# Reading an antibody interface with a flagellar biosynthesis protein

The target, a flagellar biosynthesis protein from Actinomycetes (possibly one domain): MTLHALRADALSSTTDGFALRLSLPWIRSLPVASLSGPVVRIDGAPSGPLLVQIGDRSIPSEALVHEREWWFVQDRVVLRGRRPVAPGAHEVTVVFELVVPYLQSGPDGPLRLPFTASRTLVTDAPTAVATVSRDVA

The starting antibody Fv: VH: QITLKESGPTLVKPTQTLTLTCTFSGFSVDDEYVEVSWIRQPPGKALEWLASIFAGDQKLNNPSLKSRLTVTKDTSKNQVVLTMTNMDPVDTATYYCARTSLAITEDGLSFVWGQGTLVTVSS VL: DIQMTQSPSSLSTSVGDRVTITCRASQGVHYDLAWYQQKPGKAPKLLIYAANRLQSGVASRFSGSGSGTDFTFTISSLQPEDVATYFCQQYDNTPLTFGQGTKLEIK

Predicted starting complex, target first:
Amino acid sequence: MTLHALRADALSSTTDGFALRLSLPWIRSLPVASLSGPVVRIDGAPSGPLLVQIGDRSIPSEALVHEREWWFVQDRVVLRGRRPVAPGAHEVTVVFELVVPYLQSGPDGPLRLPFTASRTLVTDAPTAVATVSRDVA
Amino acid sequence: QITLKESGPTLVKPTQTLTLTCTFSGFSVDDEYVEVSWIRQPPGKALEWLASIFAGDQKLNNPSLKSRLTVTKDTSKNQVVLTMTNMDPVDTATYYCARTSLAITEDGLSFVWGQGTLVTVSS
Amino acid sequence: DIQMTQSPSSLSTSVGDRVTITCRASQGVHYDLAWYQQKPGKAPKLLIYAANRLQSGVASRFSGSGSGTDFTFTISSLQPEDVATYFCQQYDNTPLTFGQGTKLEIK
């Protein structure tokens, strides 16, 4: 089974590193606070600490628990890292958990599920045909 | 092709324990992106979600049924088992198991139900 | 618990007519709503998920719309094989809850 978490245009270069657009690979919309512990590797190397871009704000990924924005099933969360990425193809892996606040996993609190997605992505690949997909803001 | 089938007794006396088995093929219950659920429908009434089981033995139970429910799995037999204690005539229903794809893949969504089994609770 | 209330409870109409069924959630469920078709003696069949997404293999005459608390299910042109009970289900929060159903018949 191949997760639909990284679209072909997910990876872009930025002035201070990269942006990776993470699609919600879950059947249900979740709060952005449900994203826990994201880690990105590019060409096998870790990308370092991540920020999450929400509108004009850059938020440490550890602080997402305090955010009220929603991650709808059609939309993407923008992860930002400071590692530069060259033009061309890269092997990208993202590892994260989703906290599902409406489901319980017994006395230990909400259900937490691990996700891993890997894909070869071309930096700044053009966006495919029009979509209702937006960046979480 | 994904299939599921419920099996177990069709008549149970009040206070007895009901055990239902969901036997399936075409997927593994250890798939991290699969939910297997038990859902019942009393005659002429709405569907009621009972419980779900996920990979790694993670489970959810409908809190209205409290500790009456136990869901277990046997991956080697392709089975999920529902146990429901202290049966009462109000528990008379058609019981379904269902498999839901939790993740969106390049193939979209998969959602498959068994045909259901009617369980009658009476003296 | 999130209560799901459907309207109408039953509906009788003619082949070719447009059918509209509504579902109201007692609190917001975002887009996490499904519509099912159930024929007598059969398991439910998923038609629509995520409020407005057509399930694979489902005829295009079926559609859904809405978000939050108010949702609509539509059959654009009723066919004889569409005689069934239709119901919504929210899957935003536990317990997962279903509407009571709308029985659709042909005049």
């Amino acid at each position: 089974m191949t997760l639909h978490a990284l679209r072909a245009d997910a990876l872009s270069s930025t002035t201070d590193g990269f942006a990776l657009r993470l699609s919600l690979p879950w059947i249900r919309s979740l709060p952005v606070a449900s994203l826990s512990g994201p880690v990105v590797r590019i060409d096998g190397a870790p990308s370092g600490p991540l920020l999450v871009q929400i509108g004009d704000r850059s938020i440490p990924s550890e602080a997402l628990v305090h955010e009220r924005e929603w991650w709808f099933v059609q939309d993407r969360v923008v992860l930002r890292g400071r590692r530069p990425v060259a033009p061309g193809a890269h092997e990208v892996t993202v590892v994260f958990e989703l906290v599902v606040p409406y489901l319980q996993s017994g006395p230990d609190g909400p259900l937490r599920l691990p996700f891993t997605a890997s894909r070869t992505l071309v930096t700044d690949a053009p966006t495919a045909v029009a979509t209702v997909s937006r960046d979480v803001a | 092709q994904i299939t599921l089938k419920e099996s177990g007794p069709t008549l149970v006396k009040p206070t007895q324990t009901l055990t239902l088995t969901c036997t399936f093929s075409g997927f593994s219950v250890d798939d991290e992106y699969v939910e297997v659920s038990w859902i019942r429908q009393p005659p002429g009434k709405a569907l009621e979600w009972l419980a779900s089981i996920f990979a790694g033995d993670q489970k959810l139970n409908n809190p209205s049924l409290k500790s009456r429910l136990t869901v277990t799995k046997d991956t080697s037999k392709n089975q999920v088992v529902l146990t429901m204690t202290n049966m009462d005539p109000v528990d008379t229903a058609t019981y379904y198991c269902a498999r839901t794809s939790l993740a969106i893949t390049e193939d979209g969504l998969s959602f498959v139900w068994g045909q259901g089994t009617l369980v009658t609770v009476s003296s | 618990d999130i209560q799901m209330t459907q309207s109408p409870s039953s509906l009788s109409t003619s082949v070719g007519d447009r059918v509209t069924i509504t579902c109201r959630a007692s609190q917001g469920v975002h887009y996490d709503l499904a519509w099912y078709q159930q024929k007598p003696g059969k398991a439910p069949k998923l038609l629509i998920y995520a409020a407005n997404r057509l399930q694979s293999g489902v005829a295009s005459r079926f559609s859904g719309s809405g978000s939050g608390t108010d949702f609509t299910f539509t059959i654009s042109s009723l066919q004889p094989e569409d005689v069934a009970t239709y119901f919504c289900q929210q899957y935003d929060n536990t317990p997962l809850t279903f509407g009571q159903g709308t029985k659709l018949e042909i005049k």

The antibody covers the target's N-terminus, the P25–S29 loop and hydrophobic patches around F72, L103 and F115. Heavy and light chain residues carry the prefixes H: and L:, target residues carry none, and numbering is sequential along each chain. All structures here are modeled, and every effect on binding is an estimate untested by experiment. Each trial mutates the parent sequence, meaning the best design so far.

## 1. H:L102N

What does H:L102N do in CDR-H3? It is predicted to improve binding and is carried forward. Asparagine keeps leucine's W26 contact and backbone hydrogen bond to I27, and also rests against I27. Meanwhile H:Y33 reaches W26 and H:E106 hydrogen-bonds to H4, so the benefit may be partly indirect.

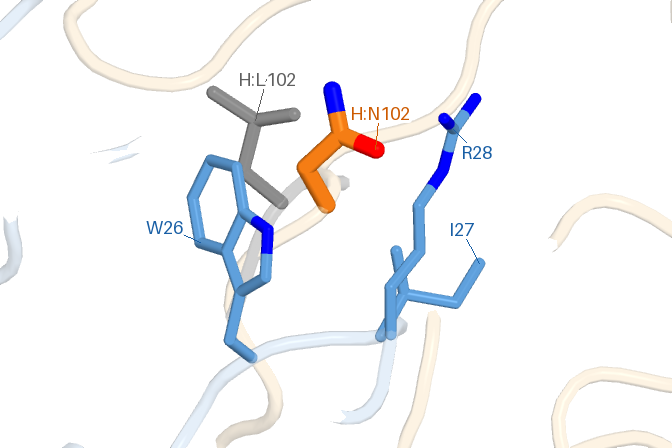
H:L102N beside W26, I27 and R28, with the old side chain gray, the new one orange and target residues blue. These views use one predicted model apiece and draw its polar contacts as dashes; the text goes by what most predictions agree on, which may be fewer bonds.

## 2. H:E32I and H:N102P

How does H:E32I fare alongside H:N102P? The pair is expected to reduce affinity and is dropped. Isoleucine only grazes L113 and P114, while proline preserves asparagine's contacts. W26 trades H:Y33 for H:A103, which hardly explains the decline.

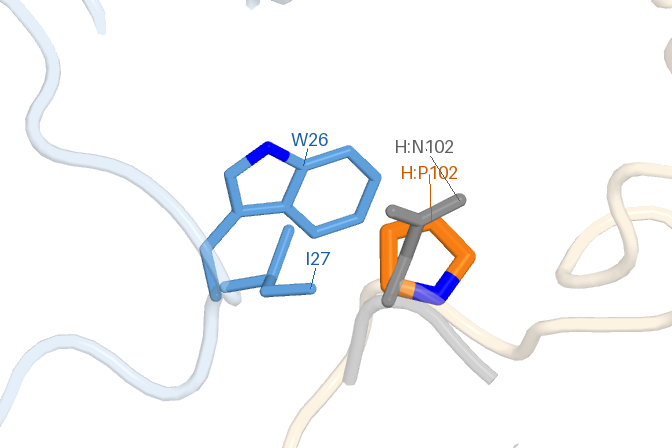
H:N102P beside target W26 and I27.

## 3. H:Y33F and L:Y91Q

What if H:Y33F and L:Y91Q replace two tyrosines? The variant is predicted to bind worse. H:F33 loses W26 and, lacking a hydroxyl, the hydrogen bond to the P114 backbone. L:Q91 retains a backbone bond to R28 but gives up the I27 hydrogen bond and packing against both. Either mutation could be responsible.

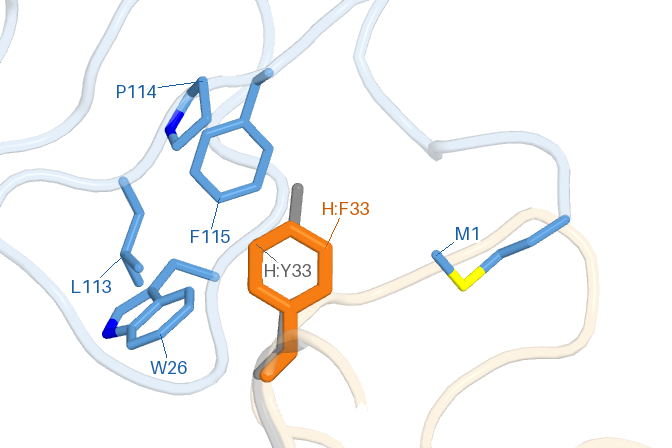
H:Y33F among target M1, W26, L113, P114 and F115.

## 4. L:T94F

How does L:T94F affect CDR-L3? It is predicted to strengthen binding greatly and enters the parent sequence. Threonine has no lasting target contact, whereas phenylalanine lies against R28 and Y102, and H:E35 gains a salt bridge to R28. An aromatic ring suits both arginine and tyrosine, and may help position R28.

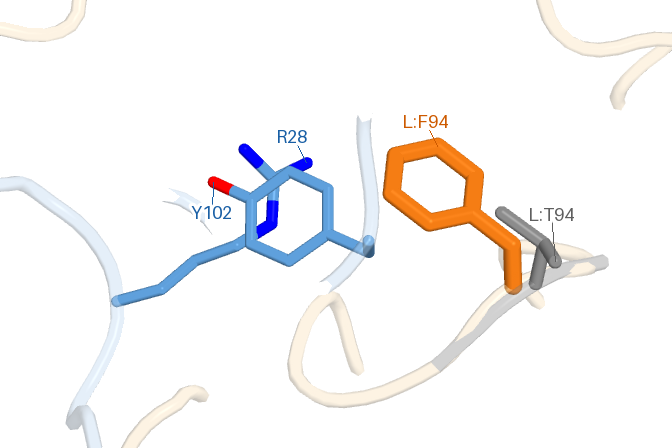
L:T94F beside target R28 and Y102.

## 5. L:R53Y

What follows from L:R53Y in CDR-L2? Predicted binding hardly changes, so arginine stays. Tyrosine removes a positive charge near R7 and leans on V73 and Q74, but sacrifices a hydrogen bond to the V73 backbone. These effects may cancel.

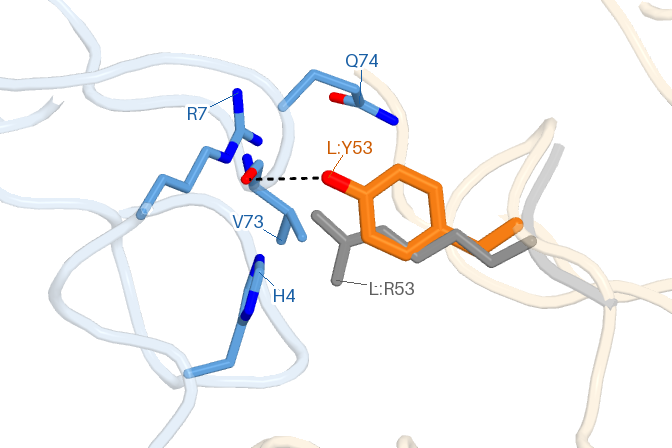
L:R53Y near target R7, V73 and Q74.

## 6. H:T105Y and H:D107L

How does CDR-H3 respond to H:T105Y with H:D107L? Expected affinity is about the same, and neither is kept. Tyrosine adds target L3 to threonine's M1 and T2 contacts, and leucine brushes M1 where aspartate has no steady partner. Losing the hydrogen bond from H:E106 to H4 may offset these gains.

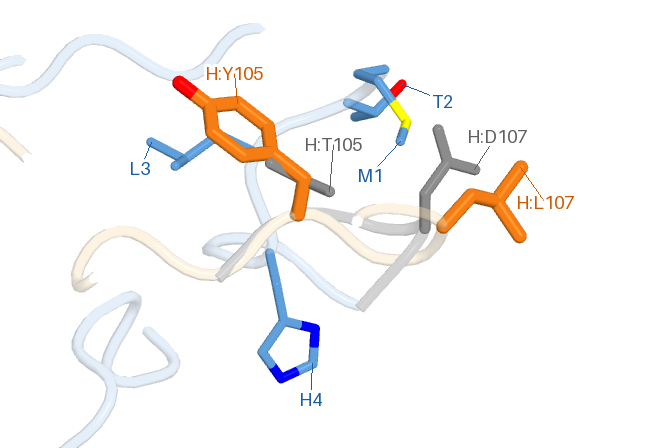
H:T105Y and H:D107L along target M1 through H4.

## 7. H:E35Q

What happens when H:E35Q turns an acid into an amide? The mutation is computed to be strongly unfavorable. The salt bridge to R28 disappears, and glutamine finds no stable replacement contact. Since the side chains are similar in size, the missing charge is the likely cause.

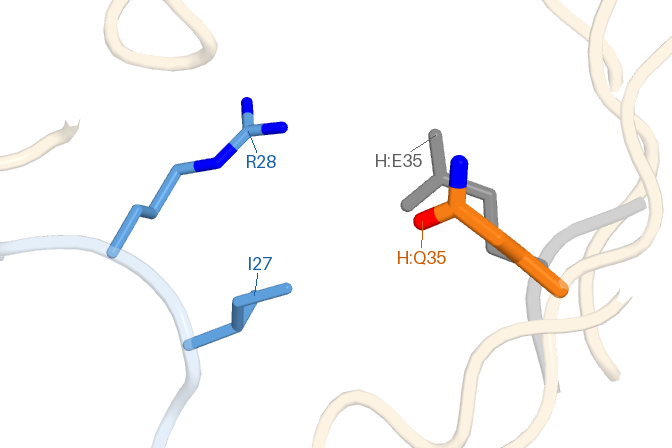
H:E35Q near target I27 and R28.

## 8. H:I104W

What does the larger side chain of H:I104W bring? It is predicted to impair binding. The backbone bonds to H4 and P25 survive, but tryptophan leaves I27 while touching H4 and V73. The compact isoleucine probably fits this loop better.

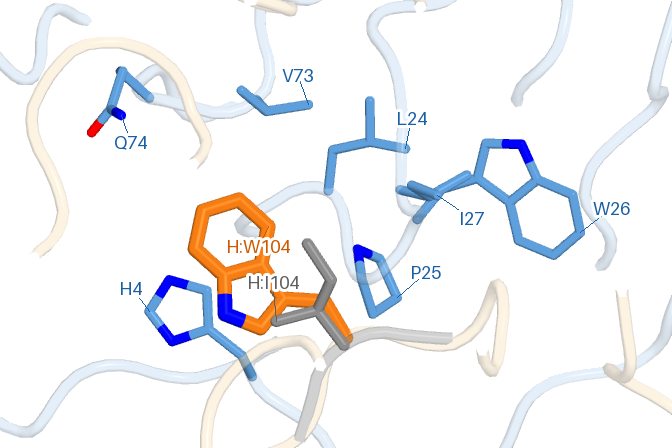
H:I104W among target H4, P25, W26, I27 and V73.

## 9. H:E32I and L:D92L

What if H:E32I and L:D92L make two acidic positions hydrophobic? Together they are expected to enhance affinity, and both are retained. Isoleucine touches P114 as glutamate does, while leucine skims R28, S29 and W70 from a previously unengaged position. L:A50 and L:N52 replace L:Y31 in hydrogen bonding to Q74. Neither mutation can be credited alone.

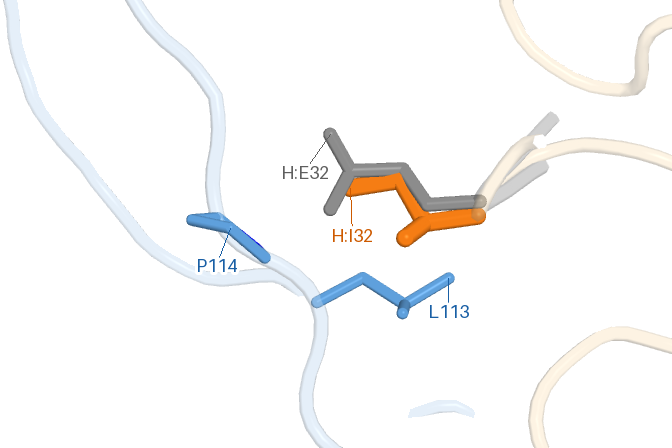
H:E32I beside target L113 and P114.

## 10. L:D32S

How does L:D32S play out in CDR-L1? It is predicted to weaken binding. Aspartate sits against R28 and hydrogen-bonds to both the backbone and side chain of S29. The shorter, neutral serine makes only glancing contact, which plausibly accounts for the loss.

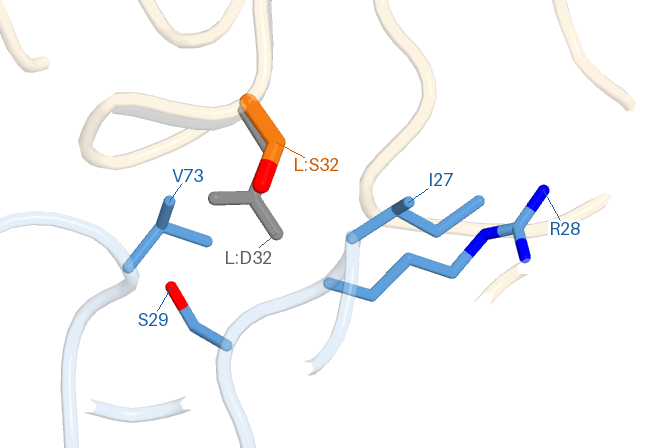
L:D32S near target I27, R28, S29 and V73.

## 11. H:A103D, H:L109I and L:Y91N

What comes of combining H:A103D, H:L109I and L:Y91N? This variant is predicted to bind far worse, and the antibody shifts. H:I109 moves from I27 to V73, and L:N91 loses tyrosine's packing against I27 and R28. Aspartate brings charge to a position bordering W26 and F115, which may also contribute.

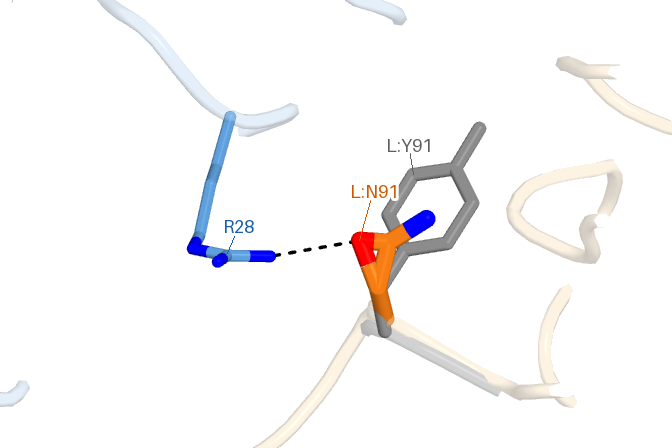
L:Y91N near target R28, with the old binder laid onto the new pose.

## 12. H:E35D, H:A103V and L:D32H

Where do H:E35D, H:A103V and L:D32H lead? They are expected to reduce affinity sharply. Valine gains firmer contact with W26 and F115, and histidine preserves the S29 hydrogen bonds, but the shorter H:D35 loses the R28 salt bridge. That echoes trial 7, although the cause is not isolated here.

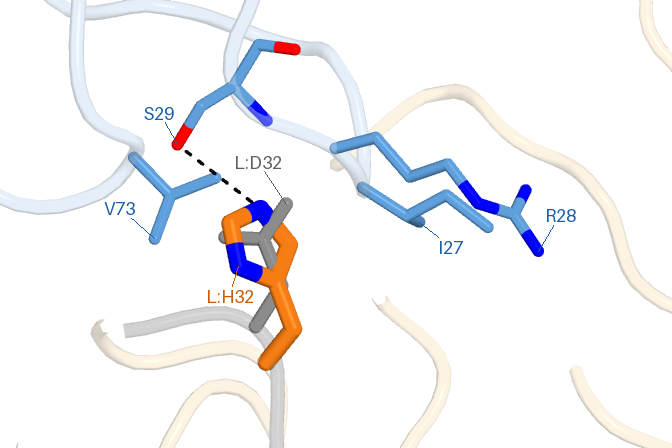
L:D32H near target I27, R28, S29 and V73.

## 13. H:E106M, L:N52T and L:Y91Q

And H:E106M with L:N52T and L:Y91Q? The combination is computed to be favorable and becomes the parent sequence. Methionine exchanges a hydrogen bond to H4 for contact with target L3, threonine maintains the Q74 bond, and glutamine sheds tyrosine's packing. New contacts from L:A50 to V73 and L:R53 to Q74 may help. The H:E35 salt bridge disappears, however, and the contacts do not explain why that is tolerated.

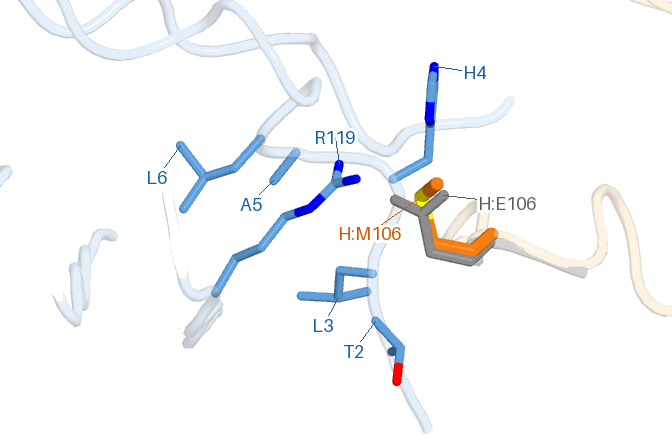
H:E106M near target T2, L3, H4 and R119.

## 14. H:M106E

What does reversing one mutation with H:M106E show? Predicted binding is essentially unchanged, and methionine stays. Glutamate recovers the H4 hydrogen bond and releases target L3, while the backbone bond to T2 persists. The previous gain therefore probably owes more to the light chain mutations.

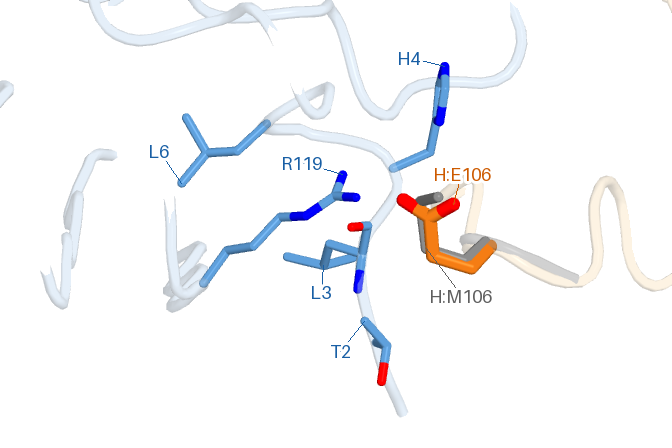
H:M106E near target T2, L3, H4 and R119.

## 15. H:F54I and H:N102P

How do H:F54I and H:N102P behave together? They are predicted to impair binding severely. Isoleucine still meets L103, but the antibody shifts, leaving proline against M1, without the W26 contact or I27 backbone bond. Proline keeps those contacts in trial 2, so its effect seems to depend on context.

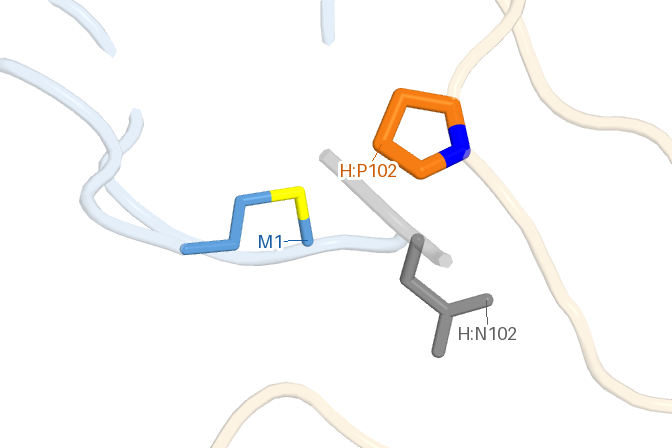
H:N102P near target M1, with the old binder laid onto the new pose.

## 16. H:Y33D, H:N102S and H:T105R

What about H:Y33D, H:N102S and H:T105R? The set is computed to be highly unfavorable. In an altered pose, aspartate bonds to T2 instead of covering M1, L113 and F115, serine scarcely reaches I27, and arginine meets target L3 instead of M1 and T2. Lost hydrophobic packing is a likely contributor.

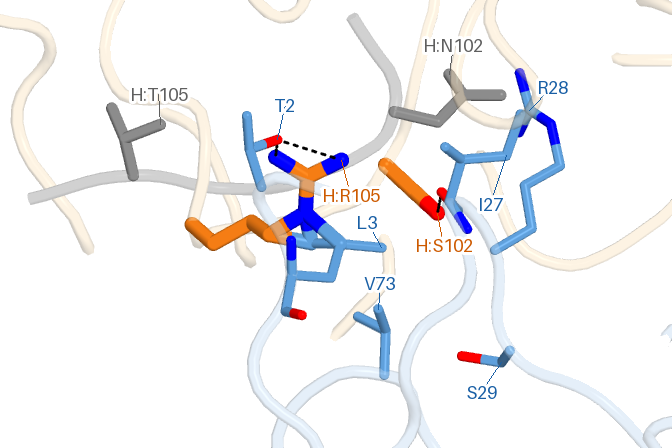
H:T105R and H:N102S near target T2, L3, I27 and V73, with the old binder laid onto the new pose.

## 17. H:N102F, L:D32P and L:L92K

What results from H:N102F, L:D32P and L:L92K? The variant is predicted to bind much worse, and its placement is too uncertain to read contacts. Proline cannot reproduce aspartate's side-chain hydrogen bonds, and lysine might repel R28, but these explanations are conjecture.

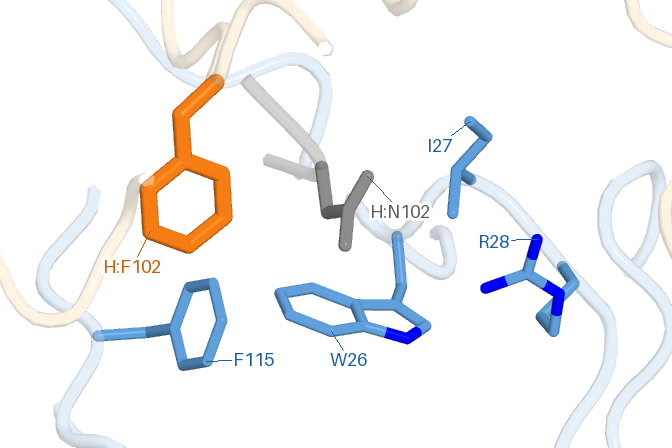
H:N102F near target W26, I27, R28 and F115, with the variant laid onto the earlier design's pose.

## The resulting design

The best design is that of trial 13: VH: QITLKESGPTLVKPTQTLTLTCTFSGFSVDDIYVEVSWIRQPPGKALEWLASIFAGDQKLNNPSLKSRLTVTKDTSKNQVVLTMTNMDPVDTATYYCARTSNAITMDGLSFVWGQGTLVTVSS VL: DIQMTQSPSSLSTSVGDRVTITCRASQGVHYDLAWYQQKPGKAPKLLIYAATRLQSGVASRFSGSGSGTDFTFTISSLQPEDVATYFCQQQLNFPLTFGQGTKLEIK

It carries H:E32I, H:L102N, H:E106M, L:N52T, L:Y91Q, L:D92L and L:T94F. Its interface is modeled confidently, and it is predicted to bind far better than the start.

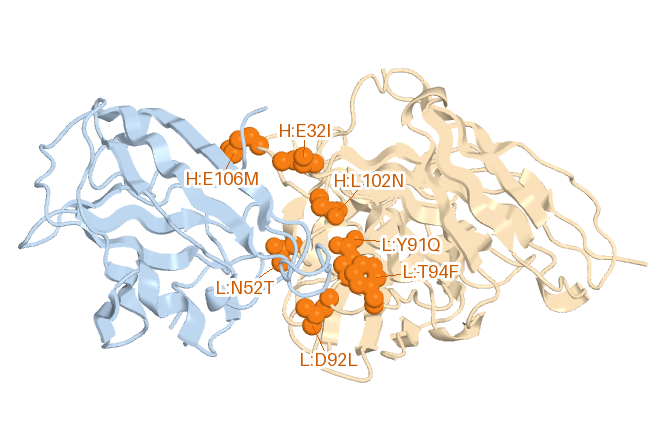
The final complex, with the target pale blue, the binder pale orange and side chains that differ from the start as orange spheres.

## What this target wants

The predictions favor close engagement of the P25–S29 loop: aromatic L:F94 against R28 and Y102, L:D32 bonding to S29, and H:N102 and compact H:I104 pairing with the target's backbone. They also favor glutamate at H:35, although the final model lacks its salt bridge.

Around that core, the preferred design sets H:Y33 against L113–F115, hydrophobic H:F54 and H:L60 against L103, and polar CDR-L2 residues beside Q74. Hydrophobic residues at H:32 and L:92 are favored as a pair, while H:106 and L:53 tolerate the alternatives tried.

The predictions argue against neutralizing H:E35, shortening L:D32 to serine or enlarging H:I104 to tryptophan. Replacing H:Y33 or putting proline at H:102 also looks risky, though that evidence comes only from combined mutations.